Researcher: The target is a Com family DNA-binding transcriptional regulator from Mesorhizobium: MPIPQYLNDHNLSFECPRCHHPIVRKGSWFKVIAIFECPACHAALRLGYPEKLRIFESHKHLIDRPADH

The starting binder is an antibody Fv: VH: QVQLVESGGGVVRPGRSLRLSCAASGFTLSDYEMNWVRQAPGKGLEWVAYISGYSRSTYYRDSVKGRFTISRDDSKNTLYLQMNSLRTEDTAVYYCAREPPYYEGSYHKESGLDVWGLGTTVTVSS VL: DIVMTQSPLSLSVTPGEPASISCRSSQSLEFFPNPDHLDWYLQKPGHSPQLLIYLVSNRASGVPDRFSGSGSGTEYTLKISRVEAEDVGVYYCMQFMGASLTFGQGTKLEIK

The two are predicted to dock like this:
């Protein structure tokens, strides 16, 4: 199942698995990133398909809302 | 049929260079995250390098940083490892390995290093 | 880097008997709510490694159900309920939390 395109312009959030810092990125970012650096703890961490799918699923309620700026 | 085939290994003296190739067939290489993993004779598996599919981000084990360069040529569906300033501790069988993409949308699709090449042997000796 | 430590490093098992391999990580492999970032690989004699178990407990395609994985946090176990001759080889755990992948030392399984 592909990552949904309807969230590309929405802000999606998740927590760093190391330090729990909230990370907010546009949906389109998740489609091109495989490894991210946490802005708080600076760990370079893999963001795999299972994580991306769950992040998108937890934001599916945004389909009927205006995109975030 | 999905397959990875490495080539370019050989016997070289310390300080020399080799370029390994990993030819992919049965899938589009640019859709996947790719890794090089090596195994010294009689030893375990050791990760070497990673390249992302789209962002072209690269990461290396500390002991090869600055000496090895991972790259890909999507028009040839081929992954490369340029190995410069080779040392005896670089002696190993080198495998390329694929991480599965999300783009296929299968809940039954495996995660992890799901396809490995056959390996190519690099021997660095005086 | 996250250090992966396997035990035992070597096993001799009578065919039909169970086997158990442990793997410990130096840091948590949890990425809640998803399964921990831990895989198992098997390298049969003379072959390339092959994916056996992904995300702690999911069997890769074609892997018999006598193989099972469990664990969380920093401790993981691979079990074989009834060892067969085809199970001979070296078993590796691997973490993929960080950019660097790291493998355990390997556990060589032999038939008595």
């Amino acid at each position: 199942m592909p990552i949904p395109q309807y969230l590309n312009d929405h802000n999606l959030s998740f927590e760093c698995p190391r330090c729990h810092h909230p990370i907010v990125r546009k949906g389109s970012w998740f489609k091109v990133i495989a490894i991210f650096e946490c802005p708080a703890c600076h760990a370079a961490l893999r963001l795999g398909y299972p994580e991306k799918l769950r992040i998108f699923e937890s934001h599916k309620h945004l389909i009927d809302r205006p995109a975030d700026h | 049929q999905v397959q990875l085939v490495e080539s370019g290994g050989g016997v070289v003296r310390p300080g020399r260079s080799l370029r390994l190739s990993c030819a992919a067939s049965g899938f589009t290489l640019s859709d996947y995250e790719m890794n090089w993993v090596r195994q010294a004779p009689g030893k375990g598996l050791e990760w070497v390098a990673y390249i992302s599919g789209y962002s072209r981000s690269t990461y290396y084990r500390d002991s090869v940083k600055g000496r090895f360069t991972i790259s890909r040529d999507d028009s040839k569906n081929t992954l490369y490892l340029q190995m410069n300033s080779l040392r005896t501790e670089d002696t190993a069988v080198y495998y390329c390995a694929r991480e599965p993409p999300y783009y296929e949308g299968s809940y039954h699709k495996e995660s992890g290093l799901d396809v490995w090449g056959l390996g190519t042997t690099v021997t660095v000796s005086s | 880097d996250i250090v992966m430590t396997q035990s035992p490093l070597s096993l001799s098992v009578t065919p039909g008997e169970p086997a158990s391999i442990s793997c410990r990580s130096s840091q948590s492999l949890e990425f809640f709510p998803n399964p921990d970032h831990l895989d198992w690989y098997l390298q049969k004699p003379g072959h390339s490694p092959q994916l056996l178990i992904y995300l702690v407990s999911n069997r890769a395609s074609g892997v018999p159900d006598r193989f099972s994985g469990s664990g969380s946090g920093t401790e993981y176990t691979l079990k074989i309920s009834r060892v067969e001759a085809e199970d001979v080889g070296v078993y590796y755990c691997m973490q993929f939390m960080g950019a660097s992948l790291t493998f355990g030392q390997g556990t060589k399984l032999e038939i008595k």

Where do they meet?

Modeller: All structures and outcomes here are computed, with no experimental confirmation. H: and L: mark the heavy and light chains, each numbered sequentially; target residues have no prefix.

Arg46 is central, forming a salt bridge with H:Glu99 and hydrogen bonds with the CDR-L3 backbone. CDR-L1 covers Pro17, Leu47 and the helix bearing Glu51 and Arg54. The heavy chain lies against Ala34 and Ile35, while its CDR-H3 reaches Tyr49 and the target's N-terminus.

Researcher: What do H:Y102L and L:N34W do in the first round?

Modeller: The pair ranks lower than the start, which remains the baseline. H:Tyr102 rests against Pro2, Ile3 and Tyr49 and hydrogen-bonds to the Ile3 backbone, while L:Asn34 bonds to Arg54. Leucine gives up the ring and hydroxyl, and tryptophan may crowd the helix, but the variant has no reliable pose to confirm either cost.

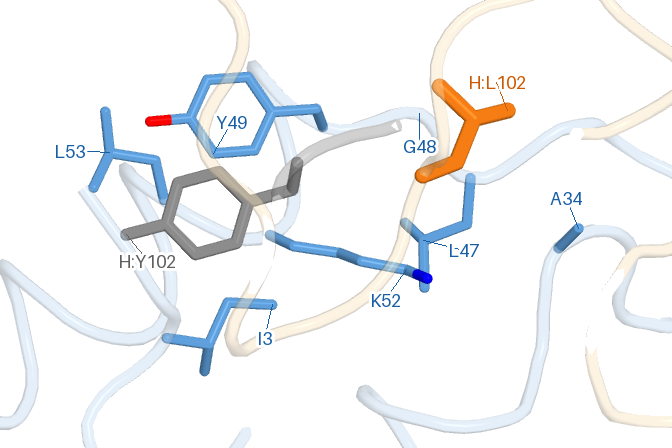
H:Y102L overlaid on the baseline pose near Ile3 and Tyr49, with the old side chain gray, the new orange and target residues blue. Dashes in these pictures mark polar contacts in a single prediction; the text follows the consensus of the predictions, so the two can differ.

Researcher: And L:P35D with L:H37A?

Modeller: That is predicted to bind far worse. L:Pro35 has no steady contact, but L:His37 makes a hydrogen bond to Glu51 that alanine's side chain cannot. Losing this polar partner may matter, though the new pose is uncertain and this round cannot separate the edits.

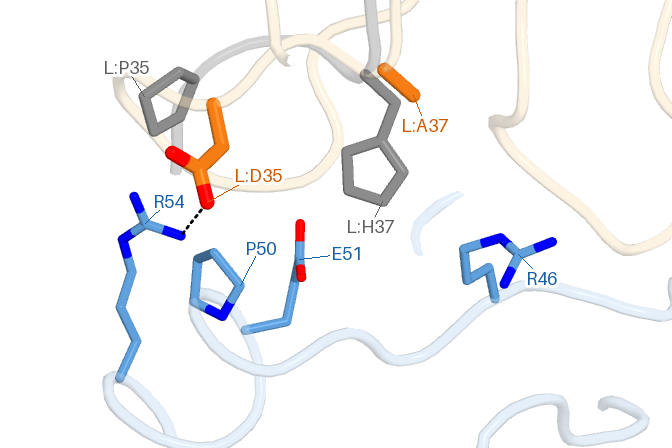
L:P35D and L:H37A near Pro50, Glu51 and Arg54.

Researcher: What about H:Y102W with L:F31K?

Modeller: It is a much poorer predicted binder. L:Phe31 lies against Pro17, Leu47 and Glu51, so lysine would bring charge to a largely nonpolar patch. Tryptophan could also disturb the fit of H:Tyr102 beside Ile3. Without a dependable pose, both are inferences.

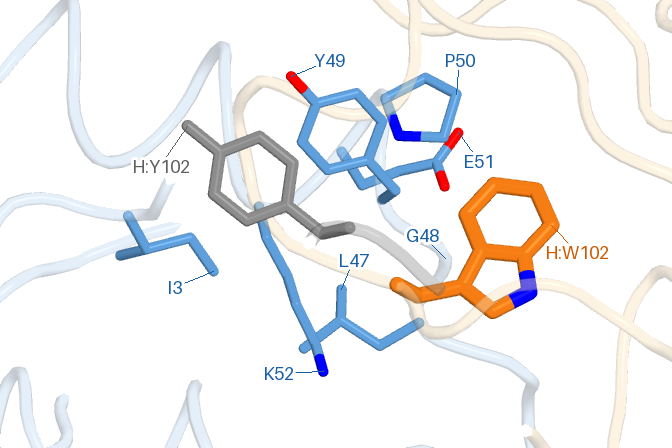
H:Y102W overlaid on the baseline pose near Ile3, Tyr49 and Lys52.

Researcher: Suppose H:Y102W comes with L:A99Y instead?

Modeller: The predicted effect is negative. L:Ala99 touches Ile35 while its backbone bonds to Ala44 and Arg46. Such a close approach may leave little room for tyrosine, but both edits add bulk, and the new contacts are unresolved.

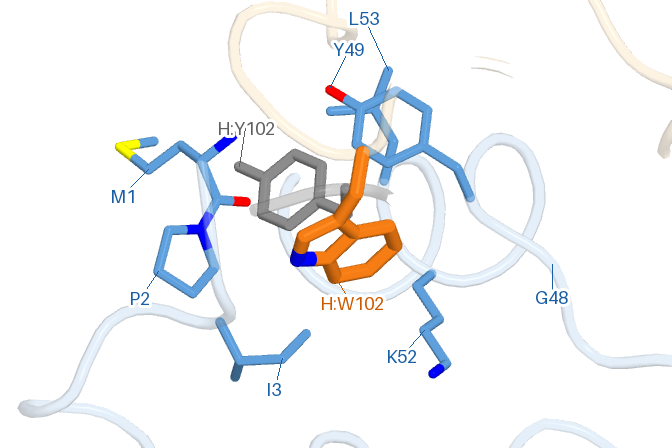
H:Y102W beside Met1, Pro2, Ile3 and Tyr49.

Researcher: How do L:F31I and L:N34H fare?

Modeller: They rank lower, so the start is still the baseline. Isoleucine stays hydrophobic but lacks the flat ring that meets Pro17 and Leu47, and histidine may not reproduce asparagine's bond to Arg54. The variant cannot be placed with confidence.

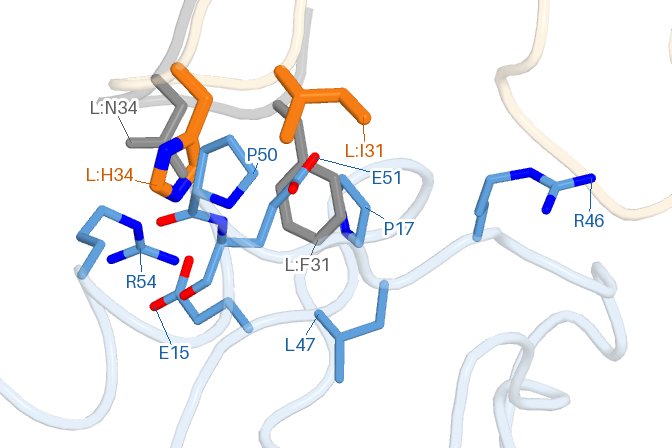
L:F31I and L:N34H near Pro17, Leu47, Glu51 and Arg54.

Researcher: What happens with H:Y103D and L:H37N?

Modeller: This design is predicted to bind better and becomes the baseline. H:Tyr103 only grazes Lys31, and aspartate grazes Lys31 and Tyr49. L:Asn37 brushes Glu51 where histidine made a hydrogen bond. Those contacts hardly explain the gain. Elsewhere, the L:Pro33 backbone now bonds to Arg54 and L:Ala99 presses against Ala44, so the loops may settle better.

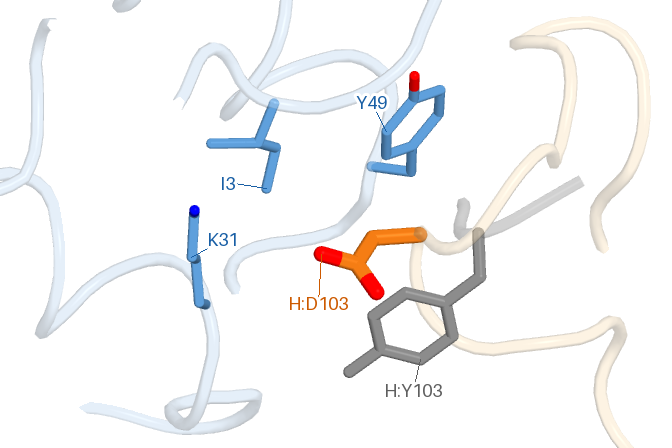
H:Y103D near Ile3, Lys31 and Tyr49.

Researcher: And L:M97G alone?

Modeller: It is predicted to be strongly deleterious. L:Met97 lays its side chain across Pro17 and Arg18 and pairs its backbone with that of Arg46. Glycine removes the side chain, and its flexibility may loosen the pairing too, although no trustworthy pose emerges.

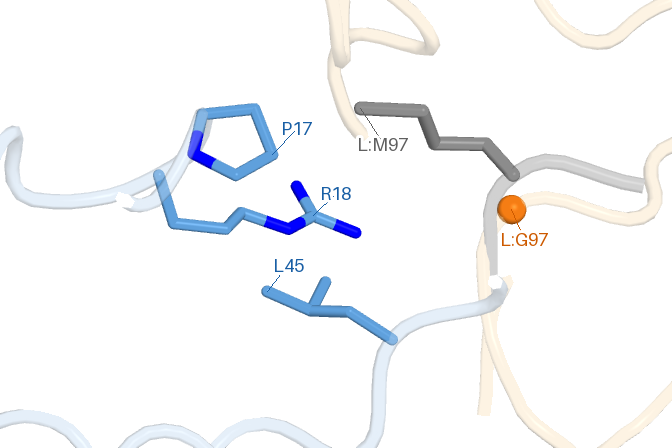
L:M97G beside Pro17, Arg18 and Leu45.

Researcher: What of H:Y50N with H:D103G?

Modeller: The pair ranks higher and is carried forward. H:Tyr50 sits against Ile35, whereas asparagine only skims Ile35 and Arg46. H:Gly103 keeps just the faint touch on Lys31, and H:Glu33 regains contact with Ala34. Glycine might let CDR-H3 relax, but neither edit can be credited individually.

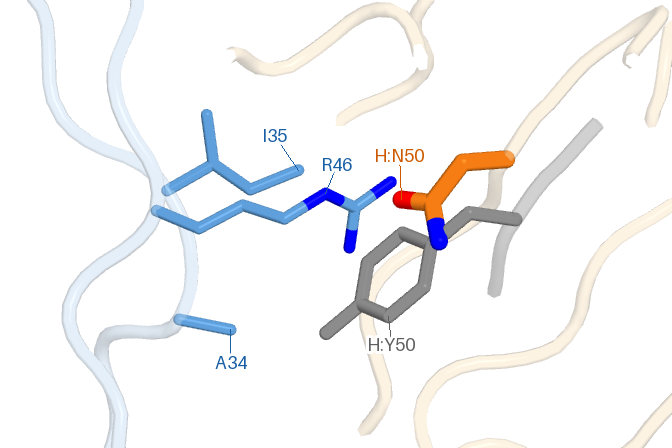
H:Y50N near Ala34, Ile35 and Arg46.

Researcher: How about L:S28N and L:F32Y?

Modeller: They rank far lower. The L:Ser28 backbone bonds to Arg18, and L:Phe32 lies along Glu51, Arg54 and Ile55; neither replacement holds a steady contact. L:Phe31 also loses Phe36, and L:Asn34 its backbone bond to Arg54. Perhaps the added hydroxyl fits poorly against the helix, or asparagine reshapes the loop.

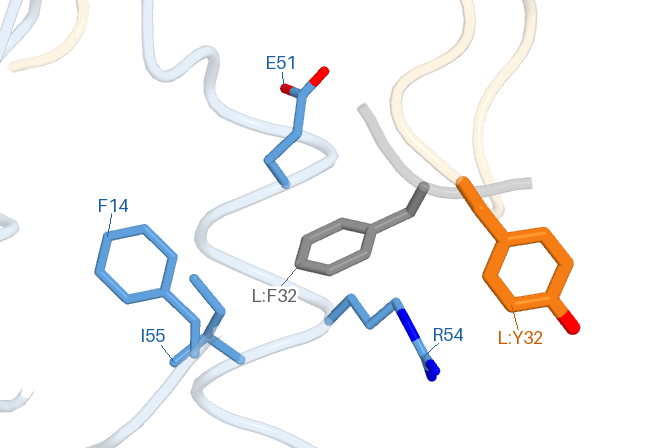
L:F32Y beside Phe14, Glu51, Arg54 and Ile55.

Researcher: What does L:F31K do by itself?

Modeller: It is predicted to bind much worse. The phenylalanine now nestles among Phe14, Pro17, Phe36, Leu47 and Glu51. Lysine keeps only Glu51, forming a salt bridge, and the loop's hydrogen bonds to Arg18 disappear. A charge pair apparently cannot repay the loss of a ring in this hydrophobic pocket.

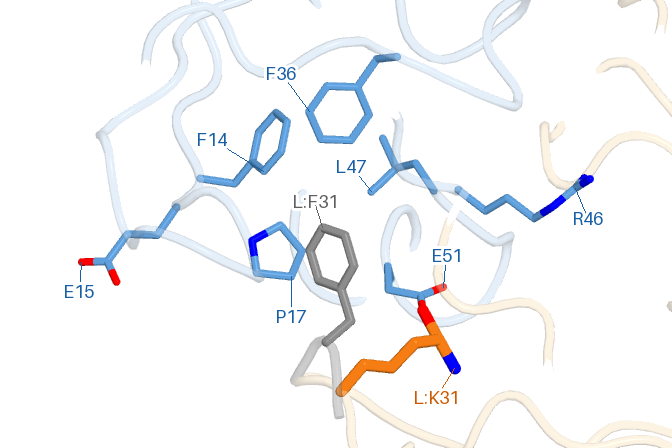
L:F31K among Phe14, Pro17, Phe36, Leu47 and Glu51.

Researcher: And L:F96Y together with L:M97Y?

Modeller: That makes a poorer predicted binder. Either ring at L:96 scarcely reaches Arg46. L:Tyr97 preserves the backbone pairing and the Pro17 contact, but trades Arg18 for Leu45. L:Gln27 and L:Ser28 also lose their bonds to Arg18, suggesting that flexible methionine accommodates this arginine better.

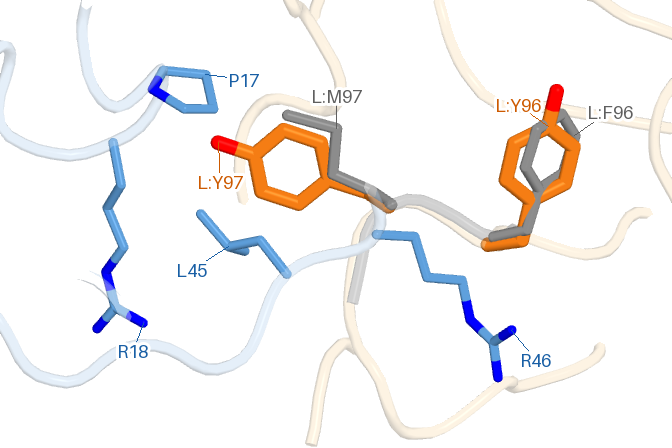
L:M97Y and L:F96Y near Pro17, Arg18, Leu45 and Arg46.

Researcher: What comes of H:N50Y with H:P101H?

Modeller: The predicted effect is positive, and both enter the baseline. The returning tyrosine packs against Ile35, which asparagine only skims, and H:His101 reaches Ala34 where proline had no stable contact. Next door, H:Tyr102 leaves Ala34 for Ile3 and a bond to the Met1 backbone. Fuller coverage plausibly helps, with each edit's share unknown.

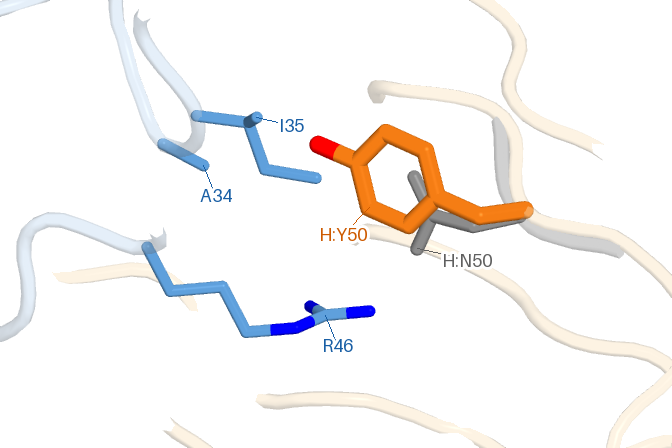
H:N50Y beside Ala34, Ile35 and Arg46.

Researcher: Where does a round with L:Q27Y and L:G98T land?

Modeller: It ranks lower. Tyrosine leans on Arg18 in place of glutamine's hydrogen bond. L:Thr98 retains glycine's backbone bond to Arg46, yet L:Phe32 loses Ile55 and L:Pro33 its bond to Arg54. The cost could come from the missing glutamine bond or from a branched residue straining CDR-L3.

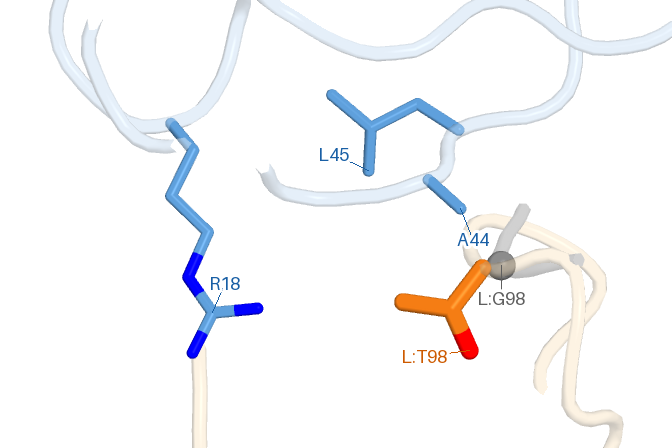
L:G98T near Arg18, Ala44 and Leu45.

Researcher: What about H:Y107F and L:L101F?

Modeller: Together they are predicted to be highly deleterious. H:Tyr107 contacts Pro2, and L:Leu101 flanks Arg46. One edit removes a hydroxyl and the other could crowd the central arginine, but the pose is too uncertain to say which matters.

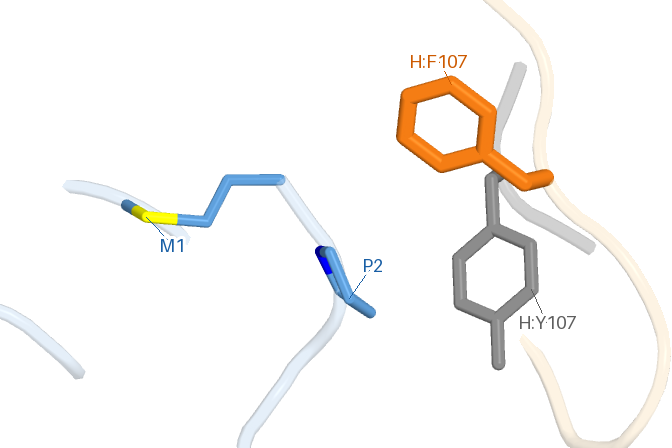
H:Y107F overlaid on the baseline pose beside Met1 and Pro2.

Researcher: And H:E33F with L:M97D?

Modeller: The variant ranks far lower. H:Glu33 normally touches Ala34, and L:Met97 covers Pro17 and Arg18; their replacements cannot be reliably placed. Short, charged aspartate probably cannot supply methionine's packing, which fits the glycine result, although the bulky phenylalanine may contribute.

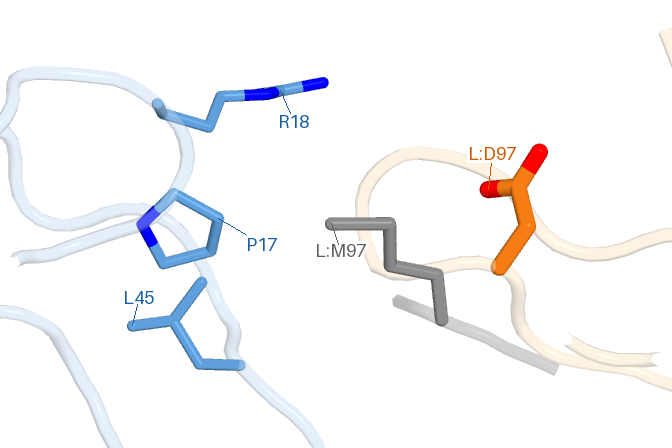
L:M97D beside Pro17, Arg18 and Leu45.

Researcher: How does L:P35D do on its own?

Modeller: It is predicted to be beneficial and is kept. Proline rests on Pro50, while aspartate lies against Glu51. Neighbouring negative charges should repel, so that contact does not explain the result. L:Phe32 gains Phe14, hinting that replacing proline lets CDR-L1 sit better. The earlier drop with L:H37A may therefore reflect the alanine, though the baseline has since changed.

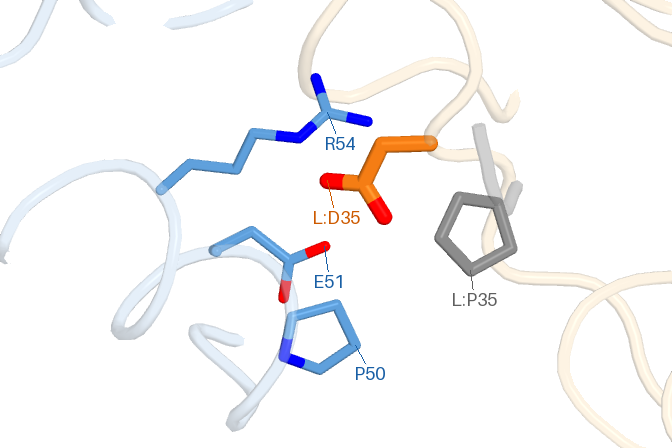
L:P35D near Pro50, Glu51 and Arg54.

Researcher: What follows from H:Y102F and H:E104D?

Modeller: They are predicted to be about neutral, so the baseline stays. Phenylalanine loses tyrosine's bond to Met1 but adds packing with Phe30, Lys31, Leu53 and Phe56. Where H:Glu104 only brushes Ile3, aspartate bonds to Gln5 and forms a salt bridge with Lys31. However, the H:Glu99 salt bridge to Arg46 and the H:Tyr50 packing on Ile35 and Arg46 vanish, so gains and losses may cancel.

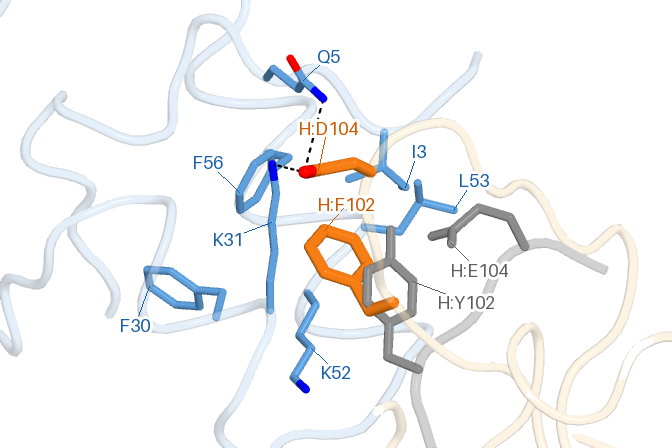
H:Y102F and H:E104D among Ile3, Gln5, Phe30, Lys31 and Phe56.

Researcher: And H:E33P with L:E30I?

Modeller: That design is predicted to bind worse. Proline loses the contact H:Glu33 makes with Ala34, while either residue at L:30 barely reaches Pro17. This points tentatively to the heavy-chain edit, without isolating it.

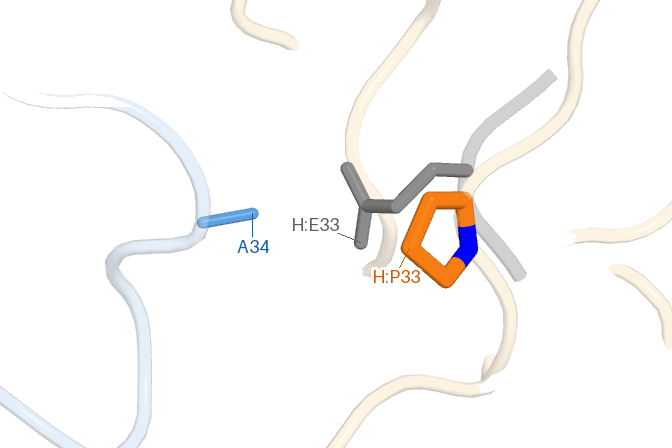
H:E33P beside Ala34.

Researcher: Which design ranks highest overall?

Modeller: The one carrying H:P101H, H:Y103G, L:P35D and L:H37N relative to the start. It has a confidently modelled interface and is predicted to bind far better: VH: QVQLVESGGGVVRPGRSLRLSCAASGFTLSDYEMNWVRQAPGKGLEWVAYISGYSRSTYYRDSVKGRFTISRDDSKNTLYLQMNSLRTEDTAVYYCAREPHYGEGSYHKESGLDVWGLGTTVTVSS VL: DIVMTQSPLSLSVTPGEPASISCRSSQSLEFFPNDDNLDWYLQKPGHSPQLLIYLVSNRASGVPDRFSGSGSGTEYTLKISRVEAEDVGVYYCMQFMGASLTFGQGTKLEIK

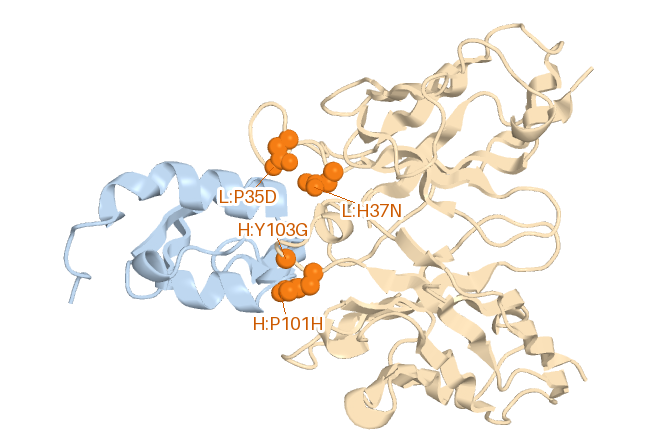
The whole final complex, with the target pale blue, the binder pale orange and side chains that differ from the start as orange spheres.

Researcher: So what does this target want from a binder?

Modeller: The predictions favor phenylalanine at L:31, filling the pocket of Phe14, Pro17, Phe36 and Leu47, and methionine at L:97, across Pro17 and Arg18. Single edits support both, along with aspartate over proline at L:35. Arg46 is held by the CDR-L3 backbone, acidic H:Glu99 and aliphatic L:Leu101.

Paired edits give softer support for small residues at L:98 and L:99, phenylalanine at L:32 against the helix, and polar partners for Arg18 at L:27 and Glu51 at L:37. On the heavy chain, the favored arrangement has H:Glu33 at Ala34, H:Tyr50 at Ile35, and an aromatic of tyrosine's size at H:102, between histidine and glycine.

The predictions argue against putting charge in the hydrophobic pocket, shortening L:Met97, or adding bulk where CDR-L3 runs alongside Ala44 and Arg46.